Engineer: A tryptophan sits beside a phenylalanine at the heart of this site, on a DUF3830 family protein from a Candidatus Bathyarchaeota archaeon.

The target sequence is MAPVDVPLAMAEPSGKEIEIQIGDVVFTARLLDHKAPKTCAGILSILPYEDITYHQFWSGSGFQIHSPTLKKMAEDYGLWPTANFPDYSENPSIYGCPGDVGFYPVGNGVFISYGKTRFYGPPEGVEPTYIFAEITKDLEKLNEVGRNIGRHGQQTITLREKK

The starting minibinder, 69 residues long, is FFLFFSFEPEPVLKSLFFLLFLWRNTDDKEEKSYLKSVMQSIIAEGAHKNPDDEELKKIMKEIKEEITQ

Modelled complex:
Amino acid sequence: MAPVDVPLAMAEPSGKEIEIQIGDVVFTARLLDHKAPKTCAGILSILPYEDITYHQFWSGSGFQIHSPTLKKMAEDYGLWPTANFPDYSENPSIYGCPGDVGFYPVGNGVFISYGKTRFYGPPEGVEPTYIFAEITKDLEKLNEVGRNIGRHGQQTITLREKK
Amino acid sequence: FFLFFSFEPEPVLKSLFFLLFLWRNTDDKEEKSYLKSVMQSIIAEGAHKNPDDEELKKIMKEIKEEITQ
């Protein structure tokens, strides 16, 4: 019996969801645990999670969080800055579409796209991001929320399991 | 127009002082709010990229306090 194992990639997602709350607005995101099983397991392990999110102007239409908690999670689940090693990448993308929720291992951050994004960190350049969840409903509201963060500054964000 | 090329302490401070100058010298409430948001993002990323630089964090804290009072 293997002592510790994260399930291999599955053909279909489990159906698990999380809630992402910014201010008074709550979004539901579907986990892509069939494509990003370790990333999803890591995120679930730290919930409920509250932080400050800020607009990531240099990547386009998105906002993000970084913290020591996310760094620790990445270490525990093997989500290293070695995202360039194909055997450890999980649903990697350099672009974000509206509703994409990703983890970028170089910076140990969670990123939410509300419009067009290219995941980019100066001066390192383009940084592949593991898309581990997607918001599929209320995308117009997500755009309003993301633009409000850009226009008016950082906000509190909460991630939690949806029962 | 010079924005940051990296999040090393010198480029971060250059960008912040330039933006702070603009913020201090605009009367438009919407532009001041936007400039504050950009500076908050640079401060957050600068602190993240330089966790052990106490002098940088002290300067950024002072800027943050001015723009959010």

How do they meet?

Analyst: Every structure and outcome here is computed, not measured. The binder's second helix runs past target Phe57 and Trp58, reaching the Arg151 region at one end and His66 at the other. The binder's opening loop also rests against Trp58. Each design is compared with the parent sequence, the best so far.

Engineer: Take His48→Trp. The binder's histidine lies against target His66 and hydrogen-bonds to it and to the Gly107 backbone.

Analyst: That is predicted to be helpful, so it joins the parent sequence. Trp48 keeps the Gly107 bond and spreads across target His66, Ser67 and Pro68. The larger ring probably buries more surface while still offering an NH donor.

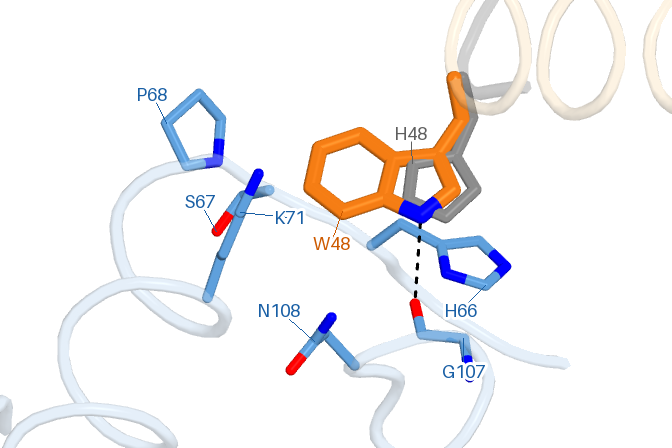
His48→Trp near target His66, Ser67, Pro68 and Gly107, with the old side chain gray, the new one orange and target residues blue. Throughout, dashed lines are the polar contacts of just the one model drawn; only those that persist from model to model count as bonds in the text.

Engineer: What about Phe4→Ile, Gln40→Glu and Ser41→Gly? Phe4 touches target Trp58, Gln40 bonds to the Gln154 backbone, and Ser41 bonds to the His55 backbone beside Phe57 and Trp58.

Analyst: The combination is predicted to be very harmful. Glu40 keeps its contacts, but Ile4 leaves target Trp58, and Gly41 loses the hydrogen bond and most of the packing. Either loss could matter, and glycine also tends to destabilize helices.

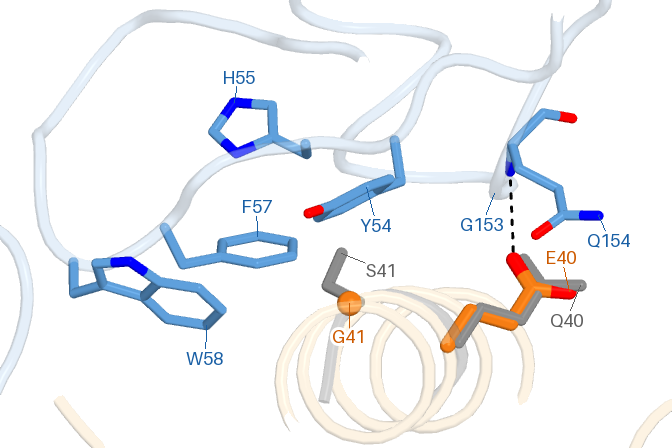
Ser41→Gly and Gln40→Glu near target His55, Phe57, Trp58 and Gln154.

Engineer: And Lys57→Asp, in the binder's third helix? That lysine has no lasting contact with the target.

Analyst: On this parent sequence it is predicted to be very harmful, and the binder can no longer be placed reliably. The contacts offer no explanation.

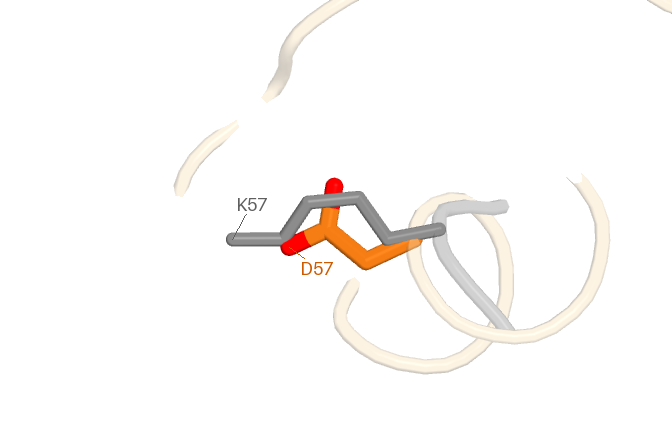
Lys57→Asp laid onto the earlier pose, with no target residue close enough to show.

Engineer: Consider Glu30→Leu, Ser33→His and Val38→Ala. Glu30 grazes target His152, Ser33 bonds to His152 and the Arg151 backbone, and Val38 rests on Phe57.

Analyst: This design is predicted to be very harmful, with no dependable binding arrangement. Histidine may be too large for the serine's place, and alanine may cover too little of target Phe57, but the effects cannot be separated.

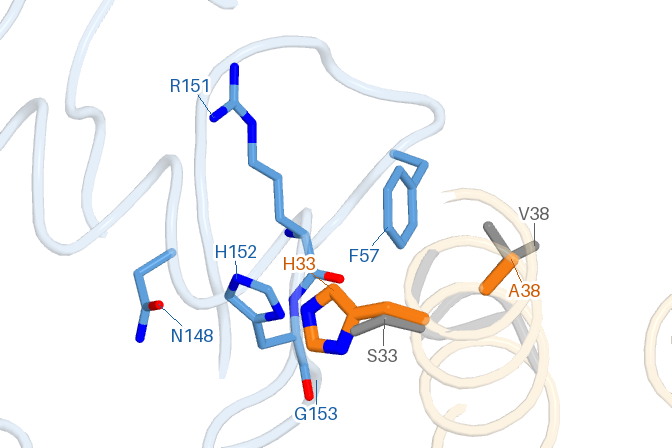
Ser33→His and Val38→Ala laid onto the earlier pose, near target Phe57, Arg151 and His152.

Engineer: What does Lys49→Leu do? The lysine forms a salt bridge with target Glu124 and bonds to the Pro122 backbone.

Analyst: It is predicted to be harmful. Leucine only brushes target Pro122. With neither charge nor a donor in its side chain, it cannot replace those polar links, which likely explains the result.

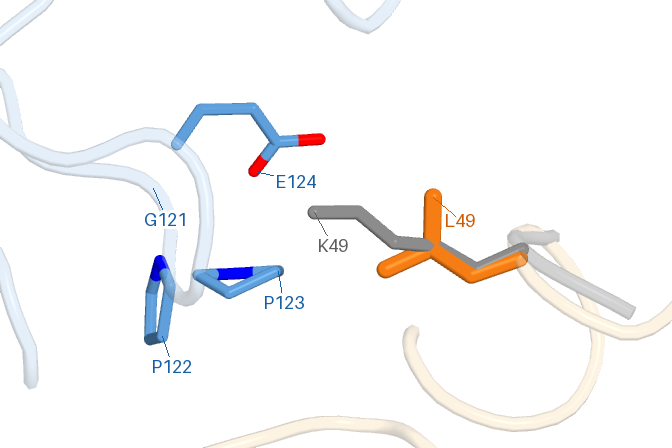
Lys49→Leu near target Pro122, Pro123 and Glu124.

Engineer: How about Lys64→Gln, where the binder's lysine just reaches target Gln154?

Analyst: This replacement is predicted to be helpful and is carried forward. The glutamine touches target Gln154 just as lightly, so the contacts do not account for the gain.

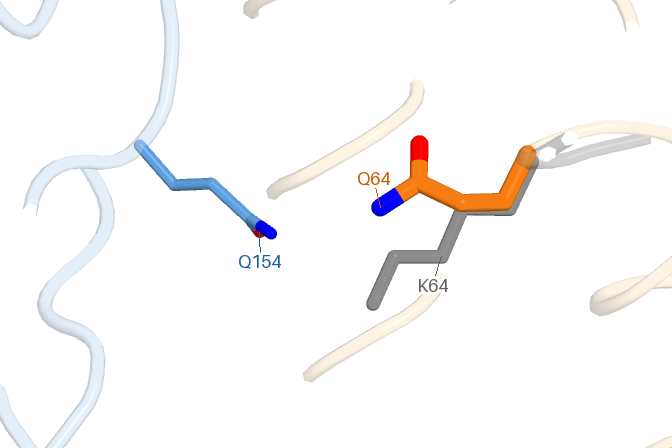
Lys64→Gln beside target Gln154.

Engineer: Now Ser41→Val alone. The serine bonds to the target's His55 backbone and nestles against Phe57 and Trp58.

Analyst: That is predicted to be very harmful. Valine contacts target Tyr54, Phe57 and Trp58, but the hydrogen bond disappears. Glycine lost it too, suggesting that this spot needs a small hydroxyl side chain despite its aromatic surroundings.

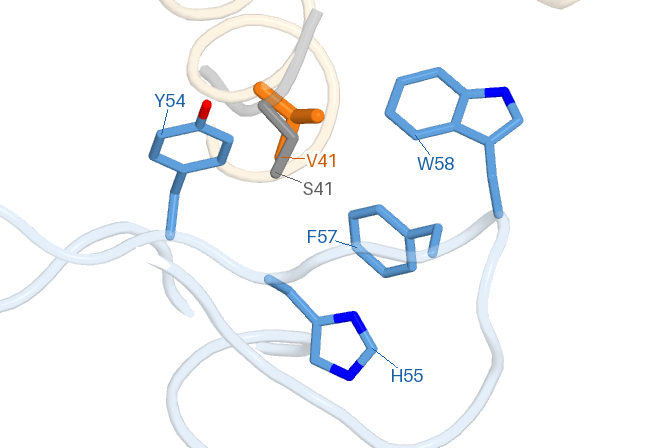
Ser41→Val among target Tyr54, His55, Phe57 and Trp58.

Engineer: Take Glu30→Tyr, Ser33→Pro and Ser37→Thr. Glu30 skims target His152, Ser33 bonds to Arg151 and His152, and Ser37 bonds to the backbone around Gly150.

Analyst: Together they are predicted to be very harmful, leaving the binder's placement uncertain. Proline removes a hydroxyl and can distort a helix, while threonine's extra methyl may crowd the target backbone. Neither is examined alone.

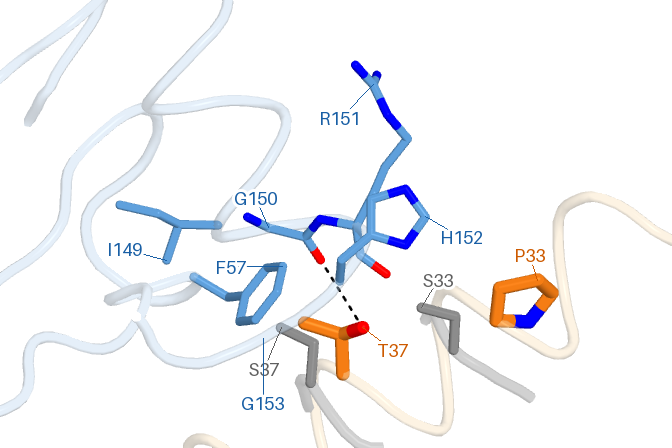
Ser37→Thr and Ser33→Pro near the target stretch from Ile149 to Gly153.

Engineer: What of Glu30→Asp, Ala44→Asp and Glu45→Lys? Glu30 is at the fringe by target His152, and Ala44 touches Tyr54. Glu45 lies against Trp58 and bonds to target Tyr54, Gln64 and His66.

Analyst: The set is predicted to be very harmful, and no trustworthy complex emerges. Lysine cannot accept hydrogen bonds as glutamate does, and Asp44 would put a charge against an aromatic ring. Both are plausible causes.

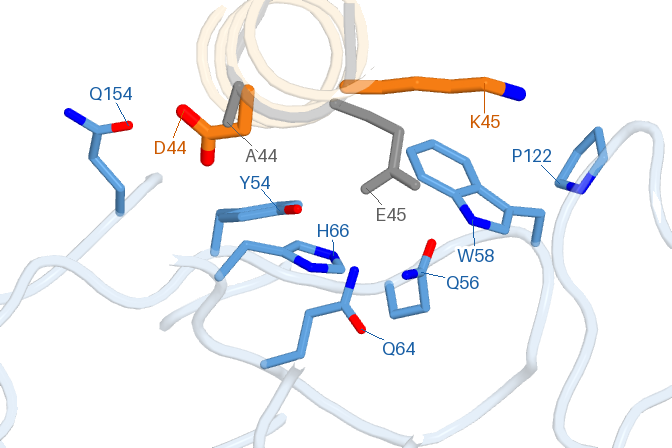
Glu45→Lys and Ala44→Asp laid onto the earlier pose, near target Tyr54, Trp58, Gln64 and His66.

Engineer: Suppose Glu10→Ala and Glu31→Ile accompany Lys57→Asp. None of the old residues holds on to the target.

Analyst: This design is predicted to be helpful, and all three enter the parent sequence. The new residues also stay off the target, so contacts cannot explain it. Asp57's earlier result evidently depends on the surrounding sequence, perhaps through the binder's fold or charge balance.

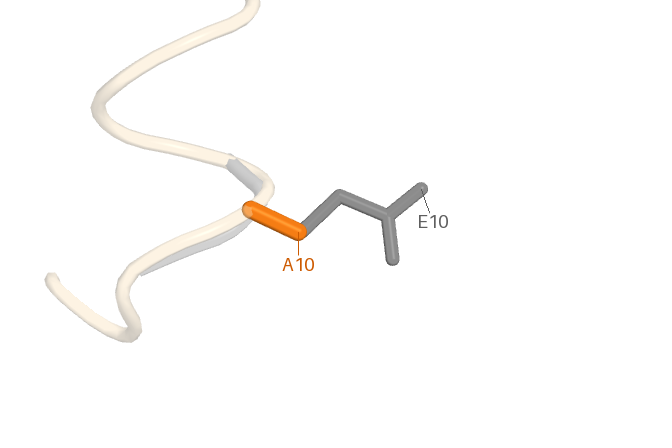
Glu10→Ala, with no target residue in range.

Engineer: And Pro11→Asn? That proline is in the binder's first helix, clear of the target.

Analyst: It is predicted to be harmless, with about the same result, and the parent sequence stays. Asn11 gains no contact. Binder Phe4 loses a backbone bond to target Tyr120, apparently at little cost.

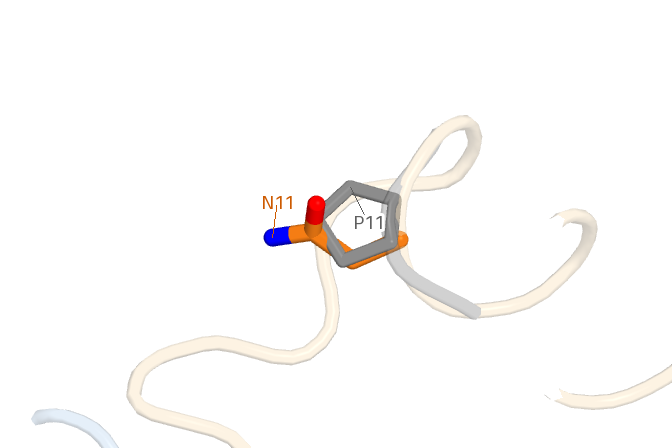
Pro11→Asn, with no target residue near enough to draw.

Engineer: What about Asp53→Asn, in a binder loop that makes no regular contact with the target?

Analyst: That small change is predicted to be very harmful. Asn53 remains off the target, but the interface shifts: binder Trp48 loses its packing against target His66 and Ser67, while other contacts form. The aspartate may help shape the loop following the binding helix.

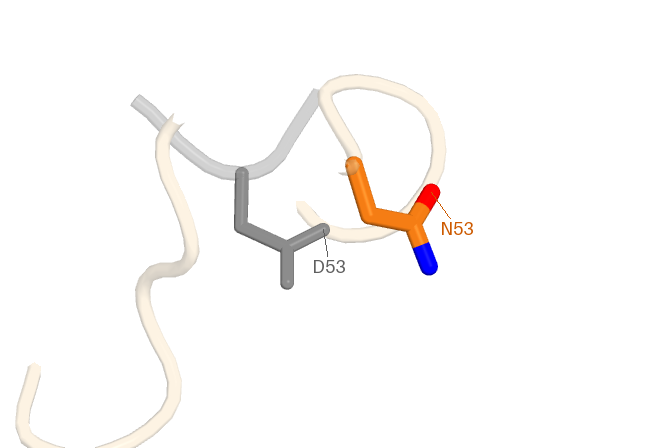
Asp53→Asn, with the old binder laid onto the new pose and no target residue nearby.

Engineer: Consider Glu8→Asp, Pro11→Asn and Met60→Leu, all at positions that do not engage the target.

Analyst: The trio is predicted to be helpful and becomes part of the parent sequence. None gains a target contact, so the reason is unclear. Asn11 alone made little difference, which points to the other replacements or to the combination.

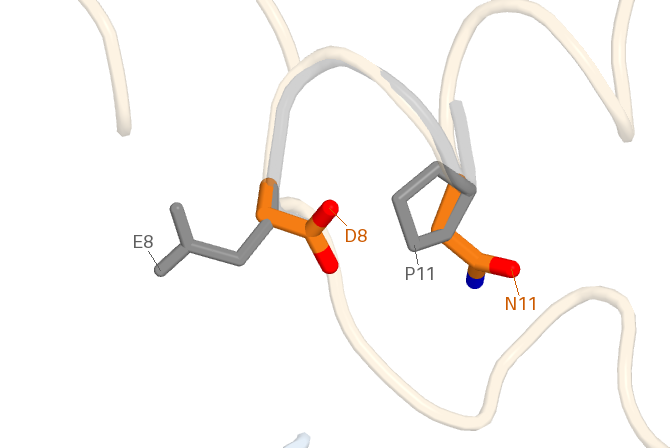
Glu8→Asp and Pro11→Asn, with no target residue within view.

Engineer: How do Phe4→Ala, Tyr34→Leu and Lys36→Arg fare? Phe4 lies against target Phe57 and Trp58. Tyr34 touches Phe57 and shares a backbone bond with Arg151, while Lys36 bonds to the His152 backbone.

Analyst: They are predicted to be harmful. The bonds at binder positions 34 and 36 survive, but Ala4 falls away from the target and Leu34 no longer covers its Phe57. Lost aromatic packing is the likely cost, though the share of each is unknown.

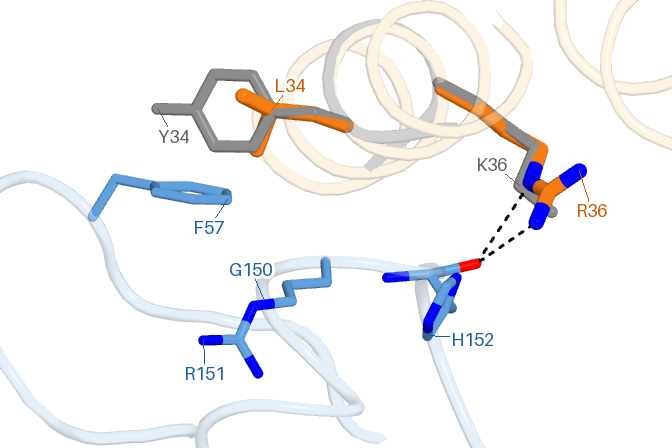
Tyr34→Leu and Lys36→Arg near target Phe57, Arg151 and His152.

Engineer: And the neighboring Phe5→Leu? This ring only skirts target Pro122 and Pro123.

Analyst: The replacement is predicted to be harmless, though it brings no gain and is not kept. Leucine makes the same glancing contacts, suggesting that an aromatic ring matters little here.

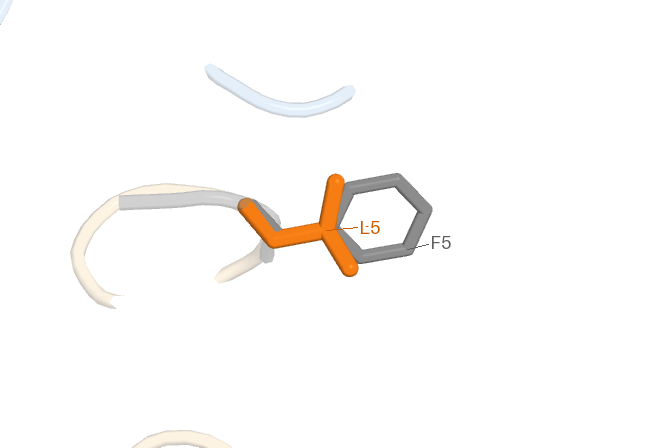
Phe5→Leu, with no target residue close enough to be drawn.

Engineer: Take Lys36→Arg, Ala44→Arg and Trp48→His. Lys36 bonds to the target's His152 backbone, and Ala44 touches Tyr54. Trp48 covers His66 through Pro68 and bonds to Gly107.

Analyst: This combination is predicted to be harmful. Arg36 keeps its bond, and Arg44 adds a salt bridge to target Asp51 and contact with Ile52. However, His48 gives up target Ser67 and Pro68. Since tryptophan beat histidine in isolation, that reversal probably contributes.

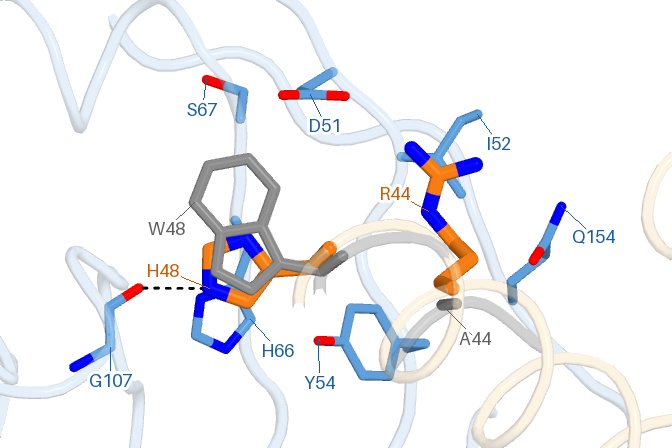
Trp48→His and Ala44→Arg near target Asp51, Tyr54, His66 and Gly107.

Engineer: What about Ser6→Asn, Ser37→Ala and Trp48→Phe? Ser6 touches target Pro123, Ser37 bonds to the Ile149 and Gly150 backbone, and Trp48 spans His66 through Pro68 while bonding to Gly107.

Analyst: The design is predicted to be harmful. Asn6 still meets target Pro123, but Ala37 loses its bonds. Phe48 touches target His66 and Gly107 without a hydrogen bond or the reach to Pro68. The missing donors may both matter.

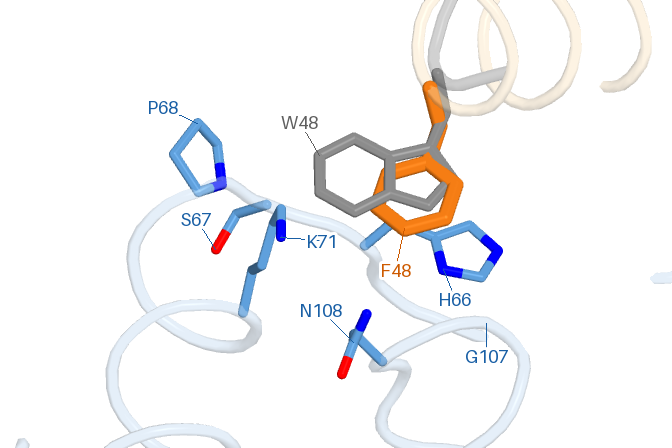
Trp48→Phe near target His66, Ser67, Pro68 and Gly107.

Engineer: And Val38→Asn, where the valine sits against target Phe57?

Analyst: On its own, it is predicted to be harmful. Asparagine still touches target Phe57, but binder Phe4 loses contact with that ring. A polar amide probably fits this hydrophobic cluster poorly.

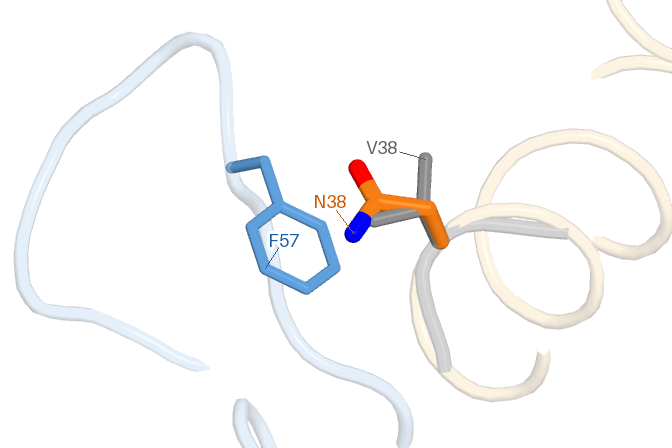
Val38→Asn beside target Phe57.

Engineer: Consider Ser6→Gly, Ser33→Asn and Gln40→Glu. Ser6 rests on target Pro123, Ser33 bonds to Arg151 and His152, and Gln40 lies along Gln154, bonding to its backbone.

Analyst: These are predicted to be very harmful. Gly6 has only faint contact, and Asn33 loses the serine's bonds. Glu40 keeps its contacts but adds a negative charge. Any of the three could contribute.

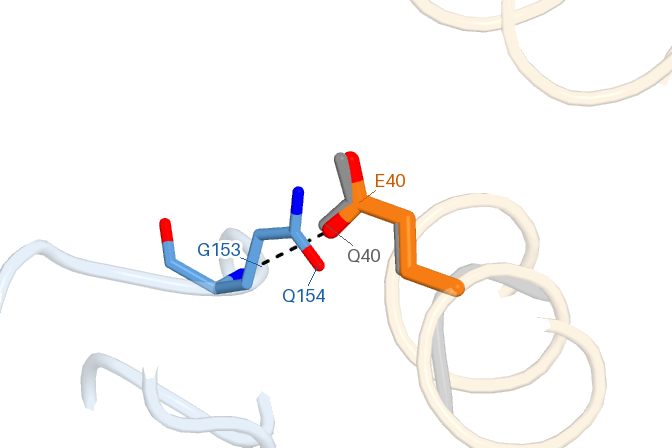
Gln40→Glu near target Gly153 and Gln154.

Engineer: Which design comes out best overall?

Analyst: The one carrying Glu8→Asp, Glu10→Ala, Pro11→Asn, Glu31→Ile, His48→Trp, Lys57→Asp, Met60→Leu and Lys64→Gln. It is predicted to be far better than the start, with a confidently modelled interface.

Its sequence is FFLFFSFDPANVLKSLFFLLFLWRNTDDKEIKSYLKSVMQSIIAEGAWKNPDDEELDKILKEIQEEITQ

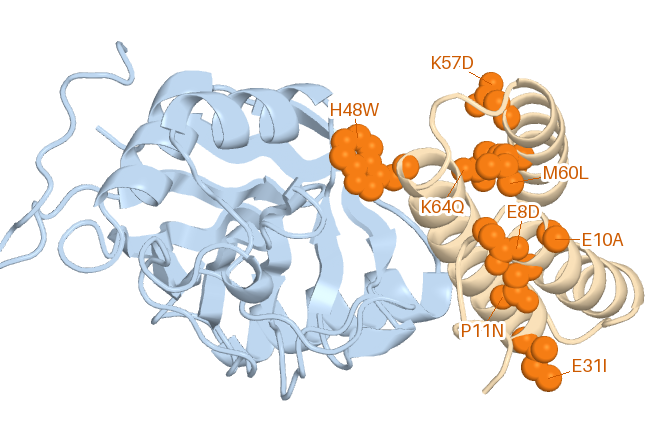
The final complex, with the target pale blue, the binder pale orange and side chains that differ from the start as orange spheres.

Engineer: So what does this target want from a binder?

Analyst: The predictions favor hydrophobic cover for target Phe57 and Trp58, supplied by binder Phe4, Phe7, Tyr34 and Val38. They favor small hydroxyl side chains at binder positions 33, 37 and 41, bonding to the target backbone, with Ser41 the only one tested alone.

Further along the helix, they favor tryptophan at 48, covering target His66 through Pro68 and bonding to Gly107, and lysine at 49, paired with target Glu124. Binder Gln40, Ala44 and Glu45 also look worth keeping, although they change only in combinations.

They argue against valine at 41, asparagine at 38, leucine at 49 and shrinking the aromatic side chains that carry the interface. Positions off the interface also need care: the predictions favor keeping binder Asp53, and the same replacement at 57 can appear in both a much poorer design and a better one.